The target is a type II toxin-antitoxin system HicA family toxin from a Patescibacteria bacterium.

Target sequence: MPMLKAKDIIRVLKVFGFFEVRTKGSHIFFKHSDGRVTLVPRQGGEDIGRGLLRQILREIKITSEEFSKLL

Starting antibody Fv, numbered sequentially along each chain: VH: EVQLVQSGAEVKKPGESLKISCKGSGYNILLYPMGWVRQMPGKGLEWMGVIFPVNSETRYSPSFQGQVTISADKSISTAYLQWSSLKASDTAMYYCARTDPDPETEPSTDYMDVWGKGTTVTVSS VL: QSVLTQPPSASGTPGQRVTISCSGSSSNIGVSGVYWYQQLPGTAPKLFIYRNNERPSGVPDRFSGSKSGTSASLAISGLRSEDEADYYCAAEDRSTGNTVFGTGTKVTVL

Every structure described here, and every gain, loss or lack of change in binding, is computed rather than measured.

Round 1 introduces VH D110N + VL T96N, and computed binding goes up. In CDR-H3, VH Asp110 has no stable target contact, whereas Asn110 grazes target Lys14. VL position 96, in CDR-L3, brushes target Phe19 with either side chain. The clearest change is indirect: the backbone of VH Ser108 gains a hydrogen bond to target Glu20. This suggests a better-seated CDR-H3, although neither replacement can be credited alone. The pair is retained, and this design becomes the incumbent.

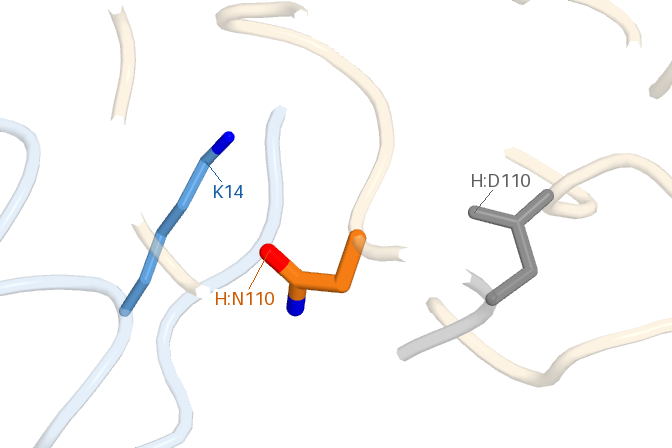
VH D110N beside target Lys14, with the old binder overlaid on the new pose, the old side chain in gray, the new one in orange and the target residue in blue. Each close-up shows one of several predicted models, with close polar atoms joined by dashes; the text follows the consensus of the predictions, so the two can differ.

In round 2, VH N28R comes out behind in the prediction. VH Asn28, in CDR-H1, makes no lasting contact, and the arginine only skims target Lys69, another positive residue. Meanwhile VH Ser108 loses its bond to target Glu20, and VH Glu106 comes close to that same acidic side chain. The lost bond and the like charges may account for the decline, and the incumbent stays.

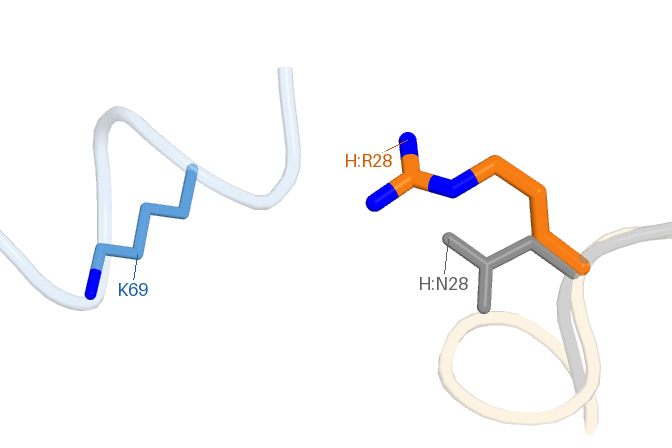
VH N28R with target Lys69.

Round 3 tests VH N55M + P103D, which is predicted to diminish binding sharply. In CDR-H2, VH Met55 rests against target Phe16, which the asparagine hardly reaches. In CDR-H3, however, VH Pro103 lies against Lys7, Ile10 and Arg11 of a target helix, and aspartate holds none of these contacts despite its complementary charge. VH Val54 also loses its packing against target Val15. These losses probably outweigh the new contact, and the pair is dropped.

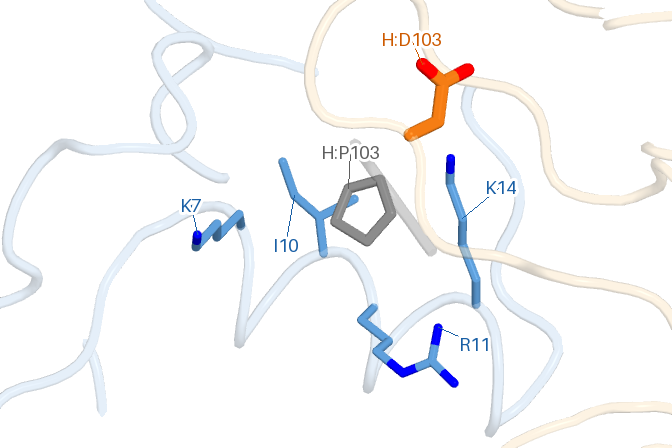
VH P103D with target Lys7, Ile10, Arg11 and Lys14.

With VH N110E in round 4, predicted binding is greatly reduced. Glutamate gives up the light contact between VH Asn110 and target Lys14, and the backbone bond from VH Ser108 to target Glu20 disappears. Both features arrived in round 1, which suggests that the asparagine helps to shape the loop. It stays in place.

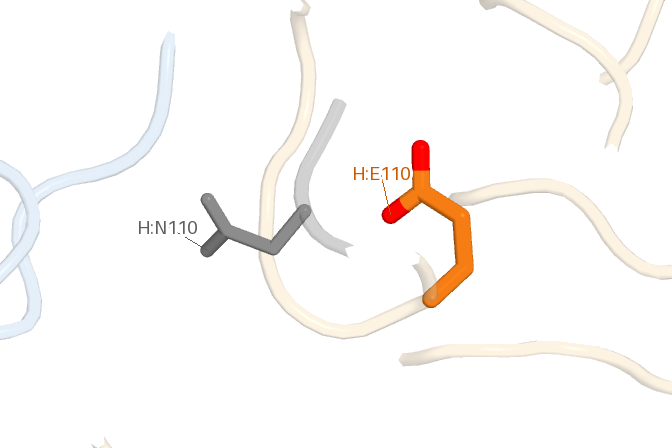
VH N110E, with the old binder overlaid on the new pose and no target residue near enough to draw.

In round 5, VH L31I comes out far behind in the prediction and is discarded. VH Leu31, in CDR-H1, packs against target Leu70, while isoleucine makes only glancing contacts with target Arg11, Val15 and Leu70. The two side chains are alike in size and hydrophobicity, so the likely difficulty is shape: isoleucine branches next to the backbone, where there may be little room.

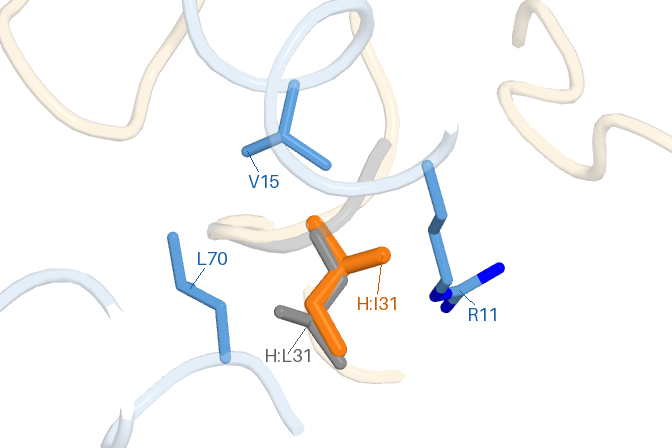
VH L31I with target Arg11, Val15 and Leu70.

VH P33T, in round 6, leaves predicted binding essentially unchanged. Proline and threonine both sit at the margin of target Lys14, and exchanging the ring for a hydroxyl-bearing side chain adds no interaction at this CDR-H1 position. The incumbent keeps its proline.

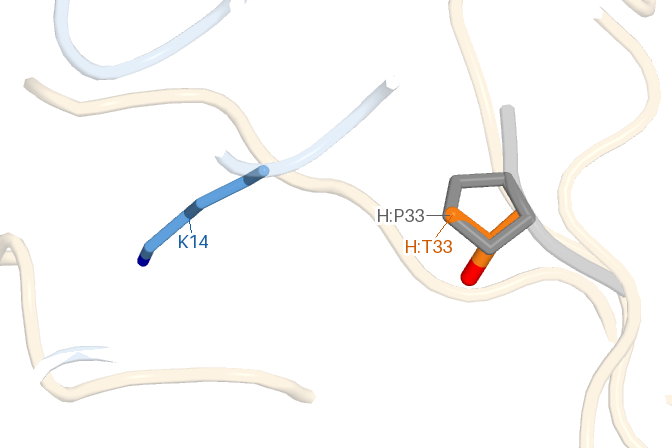
VH P33T with target Lys14.

Round 7 makes the replacement VH V54W, and computed binding goes down steeply. VH Val54, in CDR-H2, fits against a hydrophobic patch formed by target Val15, Phe16 and Leu70. The variant cannot be placed reliably on the target, so its contacts are unknown. The indole may simply be too large for a site that accommodates valine, and the replacement is rejected.

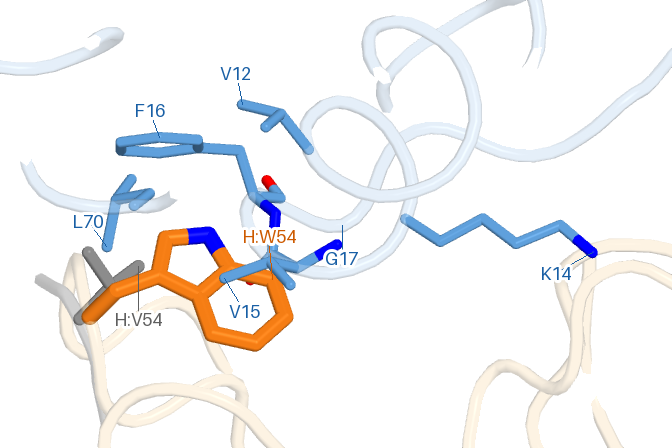
VH V54W, with the variant overlaid on the earlier pose, among target residues including Val15, Phe16 and Leu70.

In round 8, VH P101K is predicted to diminish binding. VH Pro101, in CDR-H3, lies against target Arg11, Lys14 and Val15, whereas lysine finds no steady partner. A flexible, positive side chain is plausibly a poor match for this already basic helix. New packing between VH Glu106 and target Arg42 does not appear to compensate, and the proline stays.

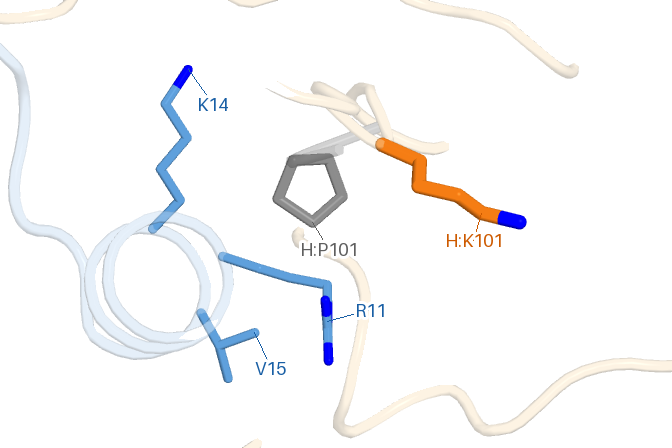
VH P101K with target Arg11, Lys14 and Val15.

Round 9 combines VH L30H + N55H, and predicted binding is reduced. In CDR-H1, VH His30 keeps the leucine's faint contact with target Val15 and also brushes target Leu70. VH His55 goes beyond the asparagine's light touch, packing against target Phe16 and hydrogen bonding to target Glu66. Packing against target Val15 passes from VH Val54 to VH Pro53. As in round 3, a larger residue at VH 55 accompanies a disturbed VH Val54, which may cost more than the new contacts return. Neither histidine is kept.

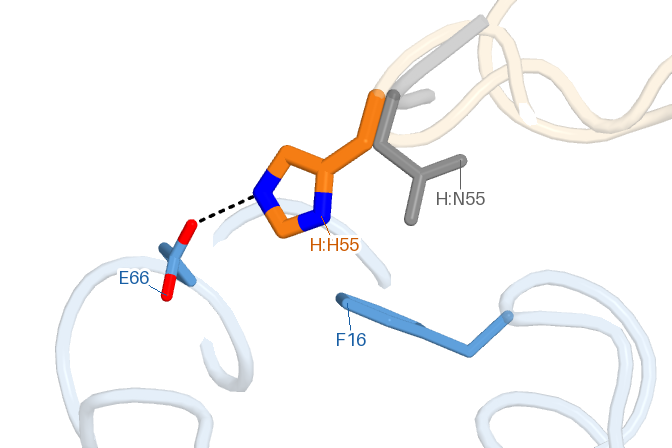
VH N55H with target Phe16 and Glu66.

With VH V54S + P101Y in round 10, computed binding goes down by a large margin. VH Ser54 still meets target Leu70 and hydrogen bonds to the backbone of target Val15, but it lacks the valine's packing against Val15 and Phe16; VH Asn55 now packs against the latter. VH Tyr101 bonds to the backbone of target Lys7 and lies along target Ile10, Arg11 and Lys14, giving up the proline's contact with Val15. Both positions thus stop packing against target Val15, and the hydrogen bonds seem a poor exchange. The incumbent stands.

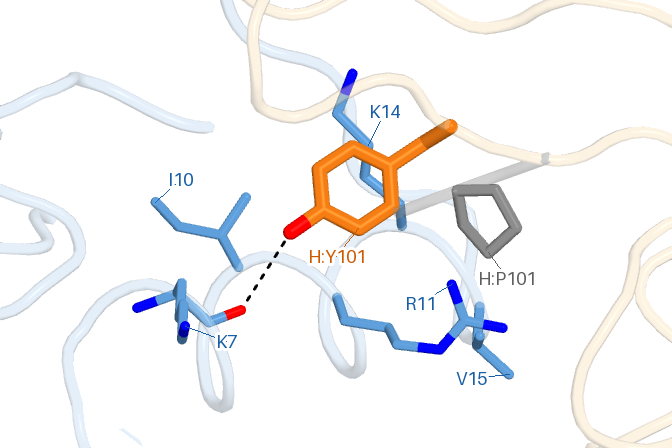
VH P101Y with target Lys7, Ile10, Arg11, Lys14 and Val15.

In round 11, VH L31S comes out ahead in the prediction. Serine surrenders the leucine's packing against target Leu70 and only grazes that residue and target Val15, so the contacts do not explain the gain. Taken with the isoleucine result, it suggests that a small side chain lets the surrounding loops settle more easily. VH Ser31 joins the incumbent.

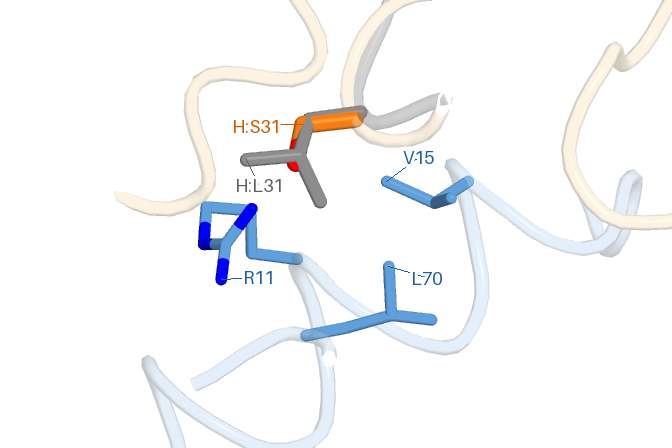
VH L31S with target Arg11, Val15 and Leu70.

Round 12 places VL S95L + G97I in CDR-L3, and predicted binding is strongly reduced. Both original residues lightly touch target Phe19; VL Ile97 now packs against it, while VL Leu95 has no stable contact. Target Arg11 gains a hydrogen bond from VH Tyr32 and a salt bridge from VH Asp100, and the VH Asp102 backbone bonds to target Lys14. However, VH Glu57 loses its salt bridge with target Arg36, along with its proximity to the like-charged target Asp34, and VL Arg94 stops packing against target Glu20. The added bulk may shift the Fv toward the helix at the expense of the strands. The pair is dropped.

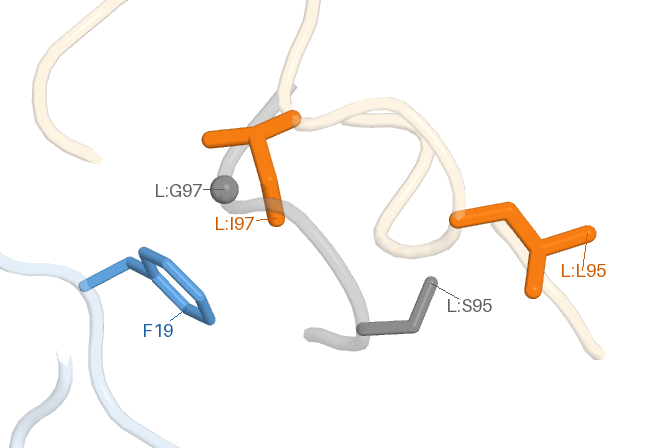
VL S95L + G97I with target Phe19.

VH P103Q + S108T, in round 13, comes out far behind in the prediction. Glutamine loses the packing of VH Pro103 against target Lys7, Ile10 and Arg11. In the incumbent, VH Ser108 both hydrogen bonds to and packs against target Glu20, but threonine merely skims target Lys14. CDR-H3 therefore loses holds on both helix and strand, either of which could explain the result, and neither replacement is retained.

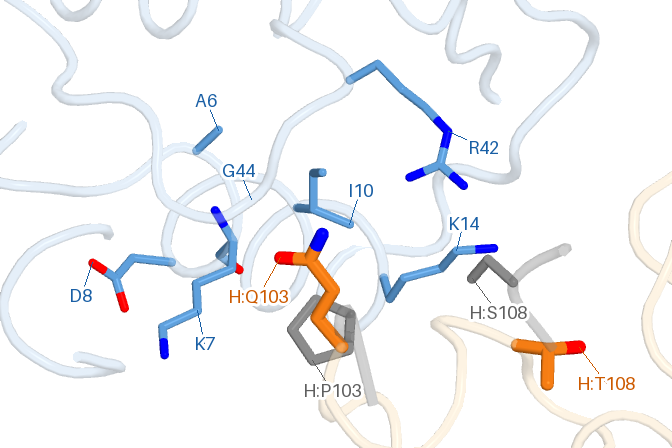
VH P103Q + S108T among target residues including Lys7, Ile10, Lys14 and Arg42.

Round 14 tests VH P103E + S108K, and computed binding goes down sharply. VH Glu103 preserves the proline's packing partners and adds a salt bridge to target Arg11. VH Lys108 stretches across target Ile10, Lys14, Glu20, Ile28 and Phe30, and the VH Asp102 backbone bonds to target Lys14. These richer contacts do not account for the outcome. Possible costs are the loss of the serine's hydrogen bond to target Glu20 and the partial burial of charged groups. The incumbent is unchanged.

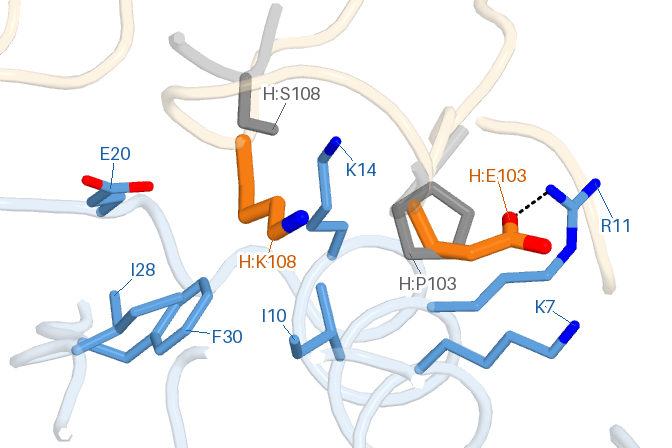
VH P103E + S108K with target Lys7, Ile10, Arg11, Lys14, Glu20, Ile28 and Phe30.

In round 15, VH N110S is predicted to diminish binding greatly. The only contact lost is the slight one between VH Asn110 and target Lys14, which seems too little for so large an effect. Because serine is neutral, the absence of negative charge is evidently not sufficient here. The length and amide group of asparagine may support the CDR-H3 conformation, and it is kept.

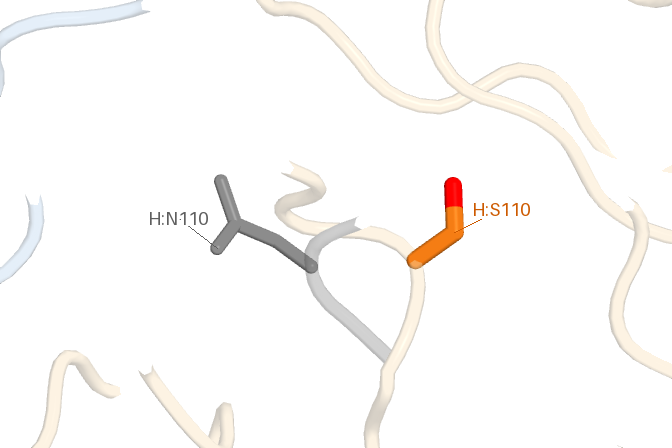
VH N110S, with the old binder overlaid on the new pose and no target residue within drawing range.

With VH N28R + T109S in round 16, predicted binding is improved. Where VH Asn28 has no stable contact, arginine hydrogen bonds to the backbone of the target's terminal Leu71. VH Ser109 forms a backbone hydrogen bond to target Lys14, which the threonine only brushes. The VH Asp102 backbone also bonds to that lysine, and VH Thr105 gains packing against target Ile10 and Ile28. VH N28R alone comes out behind in round 2, so either VH T109S supplies the benefit or the arginine behaves differently alongside VH Ser31 and Ser109. Both replacements enter the incumbent.

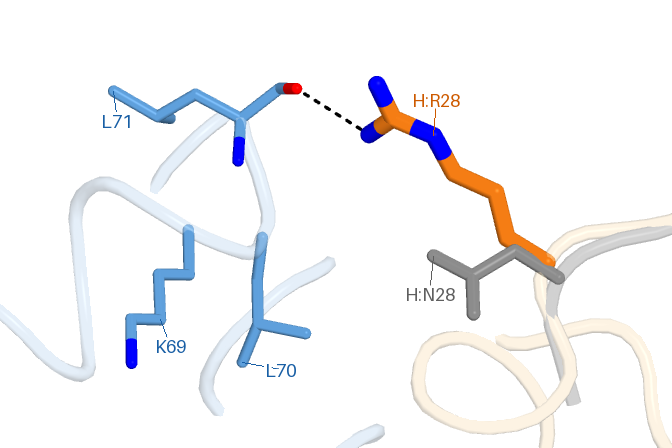
VH N28R with target Lys69, Leu70 and Leu71.

Round 17 introduces VH V54P, and computed binding goes down. Proline keeps the valine's contacts with target Val15 and Phe16 but not with Leu70. VH Phe52 gains packing against the first two, and VH Ser108 bonds to target Lys14, while packing is lost between VH Thr105 and target Ile10 and between VH Ser108 and target Glu20. Incomplete coverage of the hydrophobic patch and a shifted CDR-H3 are the likely costs, and valine stays.

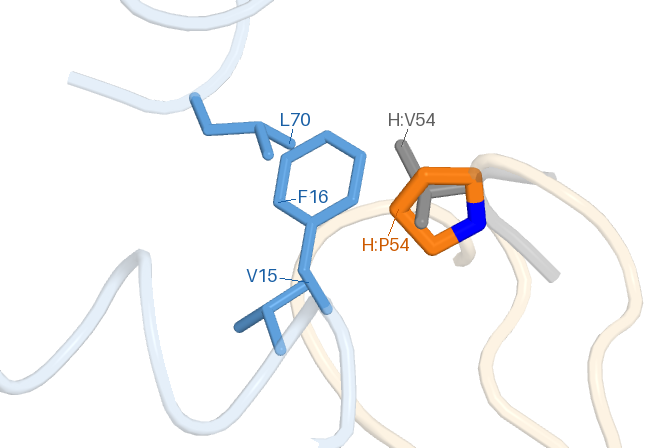
VH V54P with target Val15, Phe16 and Leu70.

In round 18, VH P103D + E106T comes out behind in the prediction. VH Pro103 at this stage rests against target Lys7 and Ile10, whereas aspartate meets Lys7 and Arg11. VH Thr106 reduces the glutamate's salt bridge with target Arg42 to a passing contact. Target Arg11 gains a salt bridge from VH Asp100 and a bond from the VH Pro101 backbone. VH Ser108 bonds to target Lys14 but stops packing against target Glu20, and VH Ser109 loses its backbone bond to that lysine. The new polar contacts apparently fail to repay the losses, and the pair is not kept.

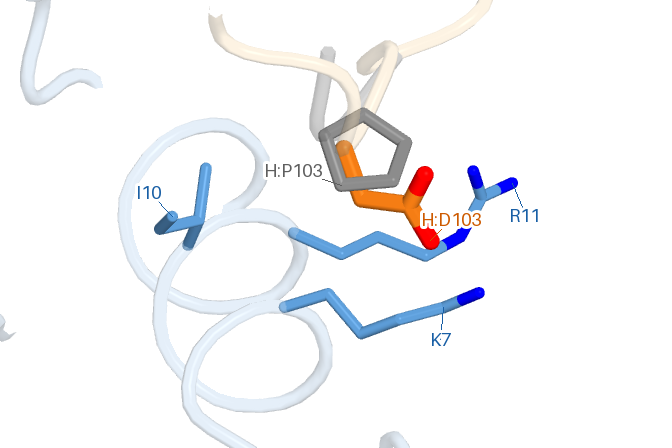
VH P103D with target Lys7, Ile10 and Arg11.

The best design is the incumbent from round 16, which carries VH N28R + L31S + T109S + D110N and VL T96N. Its predicted binding is greatly improved over the starting Fv, and its interface is modelled with confidence.

Final sequence: VH: EVQLVQSGAEVKKPGESLKISCKGSGYRILSYPMGWVRQMPGKGLEWMGVIFPVNSETRYSPSFQGQVTISADKSISTAYLQWSSLKASDTAMYYCARTDPDPETEPSSNYMDVWGKGTTVTVSS VL: QSVLTQPPSASGTPGQRVTISCSGSSSNIGVSGVYWYQQLPGTAPKLFIYRNNERPSGVPDRFSGSKSGTSASLAISGLRSEDEADYYCAAEDRSNGNTVFGTGTKVTVL

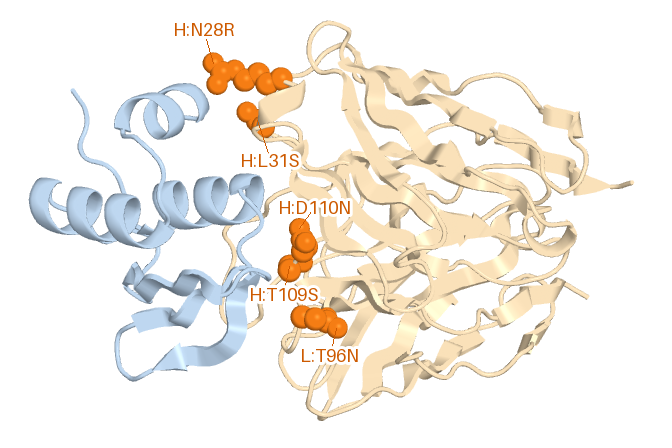
The whole final complex, with the target in pale blue, the binder in pale orange and the side chains that differ from the start as orange spheres.

Against this target, the predictions favor compact, nonpolar side chains on the helices. VH Val54 covers target Val15, Phe16 and Leu70, VH Pro101 meets target Arg11 and Val15, and VH Pro103 meets target Lys7 and Ile10. Target Lys14 is held by the backbones of VH Asp102 and Ser109, while VH Thr105 packs between helix and strands and the small hydroxyl side chain of VH Ser108 bonds to target Glu20. Around this core, the preferred design pairs opposite charges: VH Glu57 with target Arg36, VH Glu106 with target Arg42, and VL Arg94 with target Glu20. VH Arg28 and Arg59 reach the target backbone at Leu71 and Gly17, respectively. Serine at VH 31 and asparagine at VH 110 are also favored, although they hardly touch the target.

The predictions disfavor tryptophan or proline at VH 54, isoleucine at VH 31, lysine at VH 101, and glutamate or serine at VH 110. On the less direct evidence of paired replacements, they also argue against giving up VH Pro103, even for an acid facing the basic helix, and against enlarging VH 55, VH 108, or VL 95 and 97. Additional contacts tend not to raise computed binding when they displace existing packing or hydrogen bonds.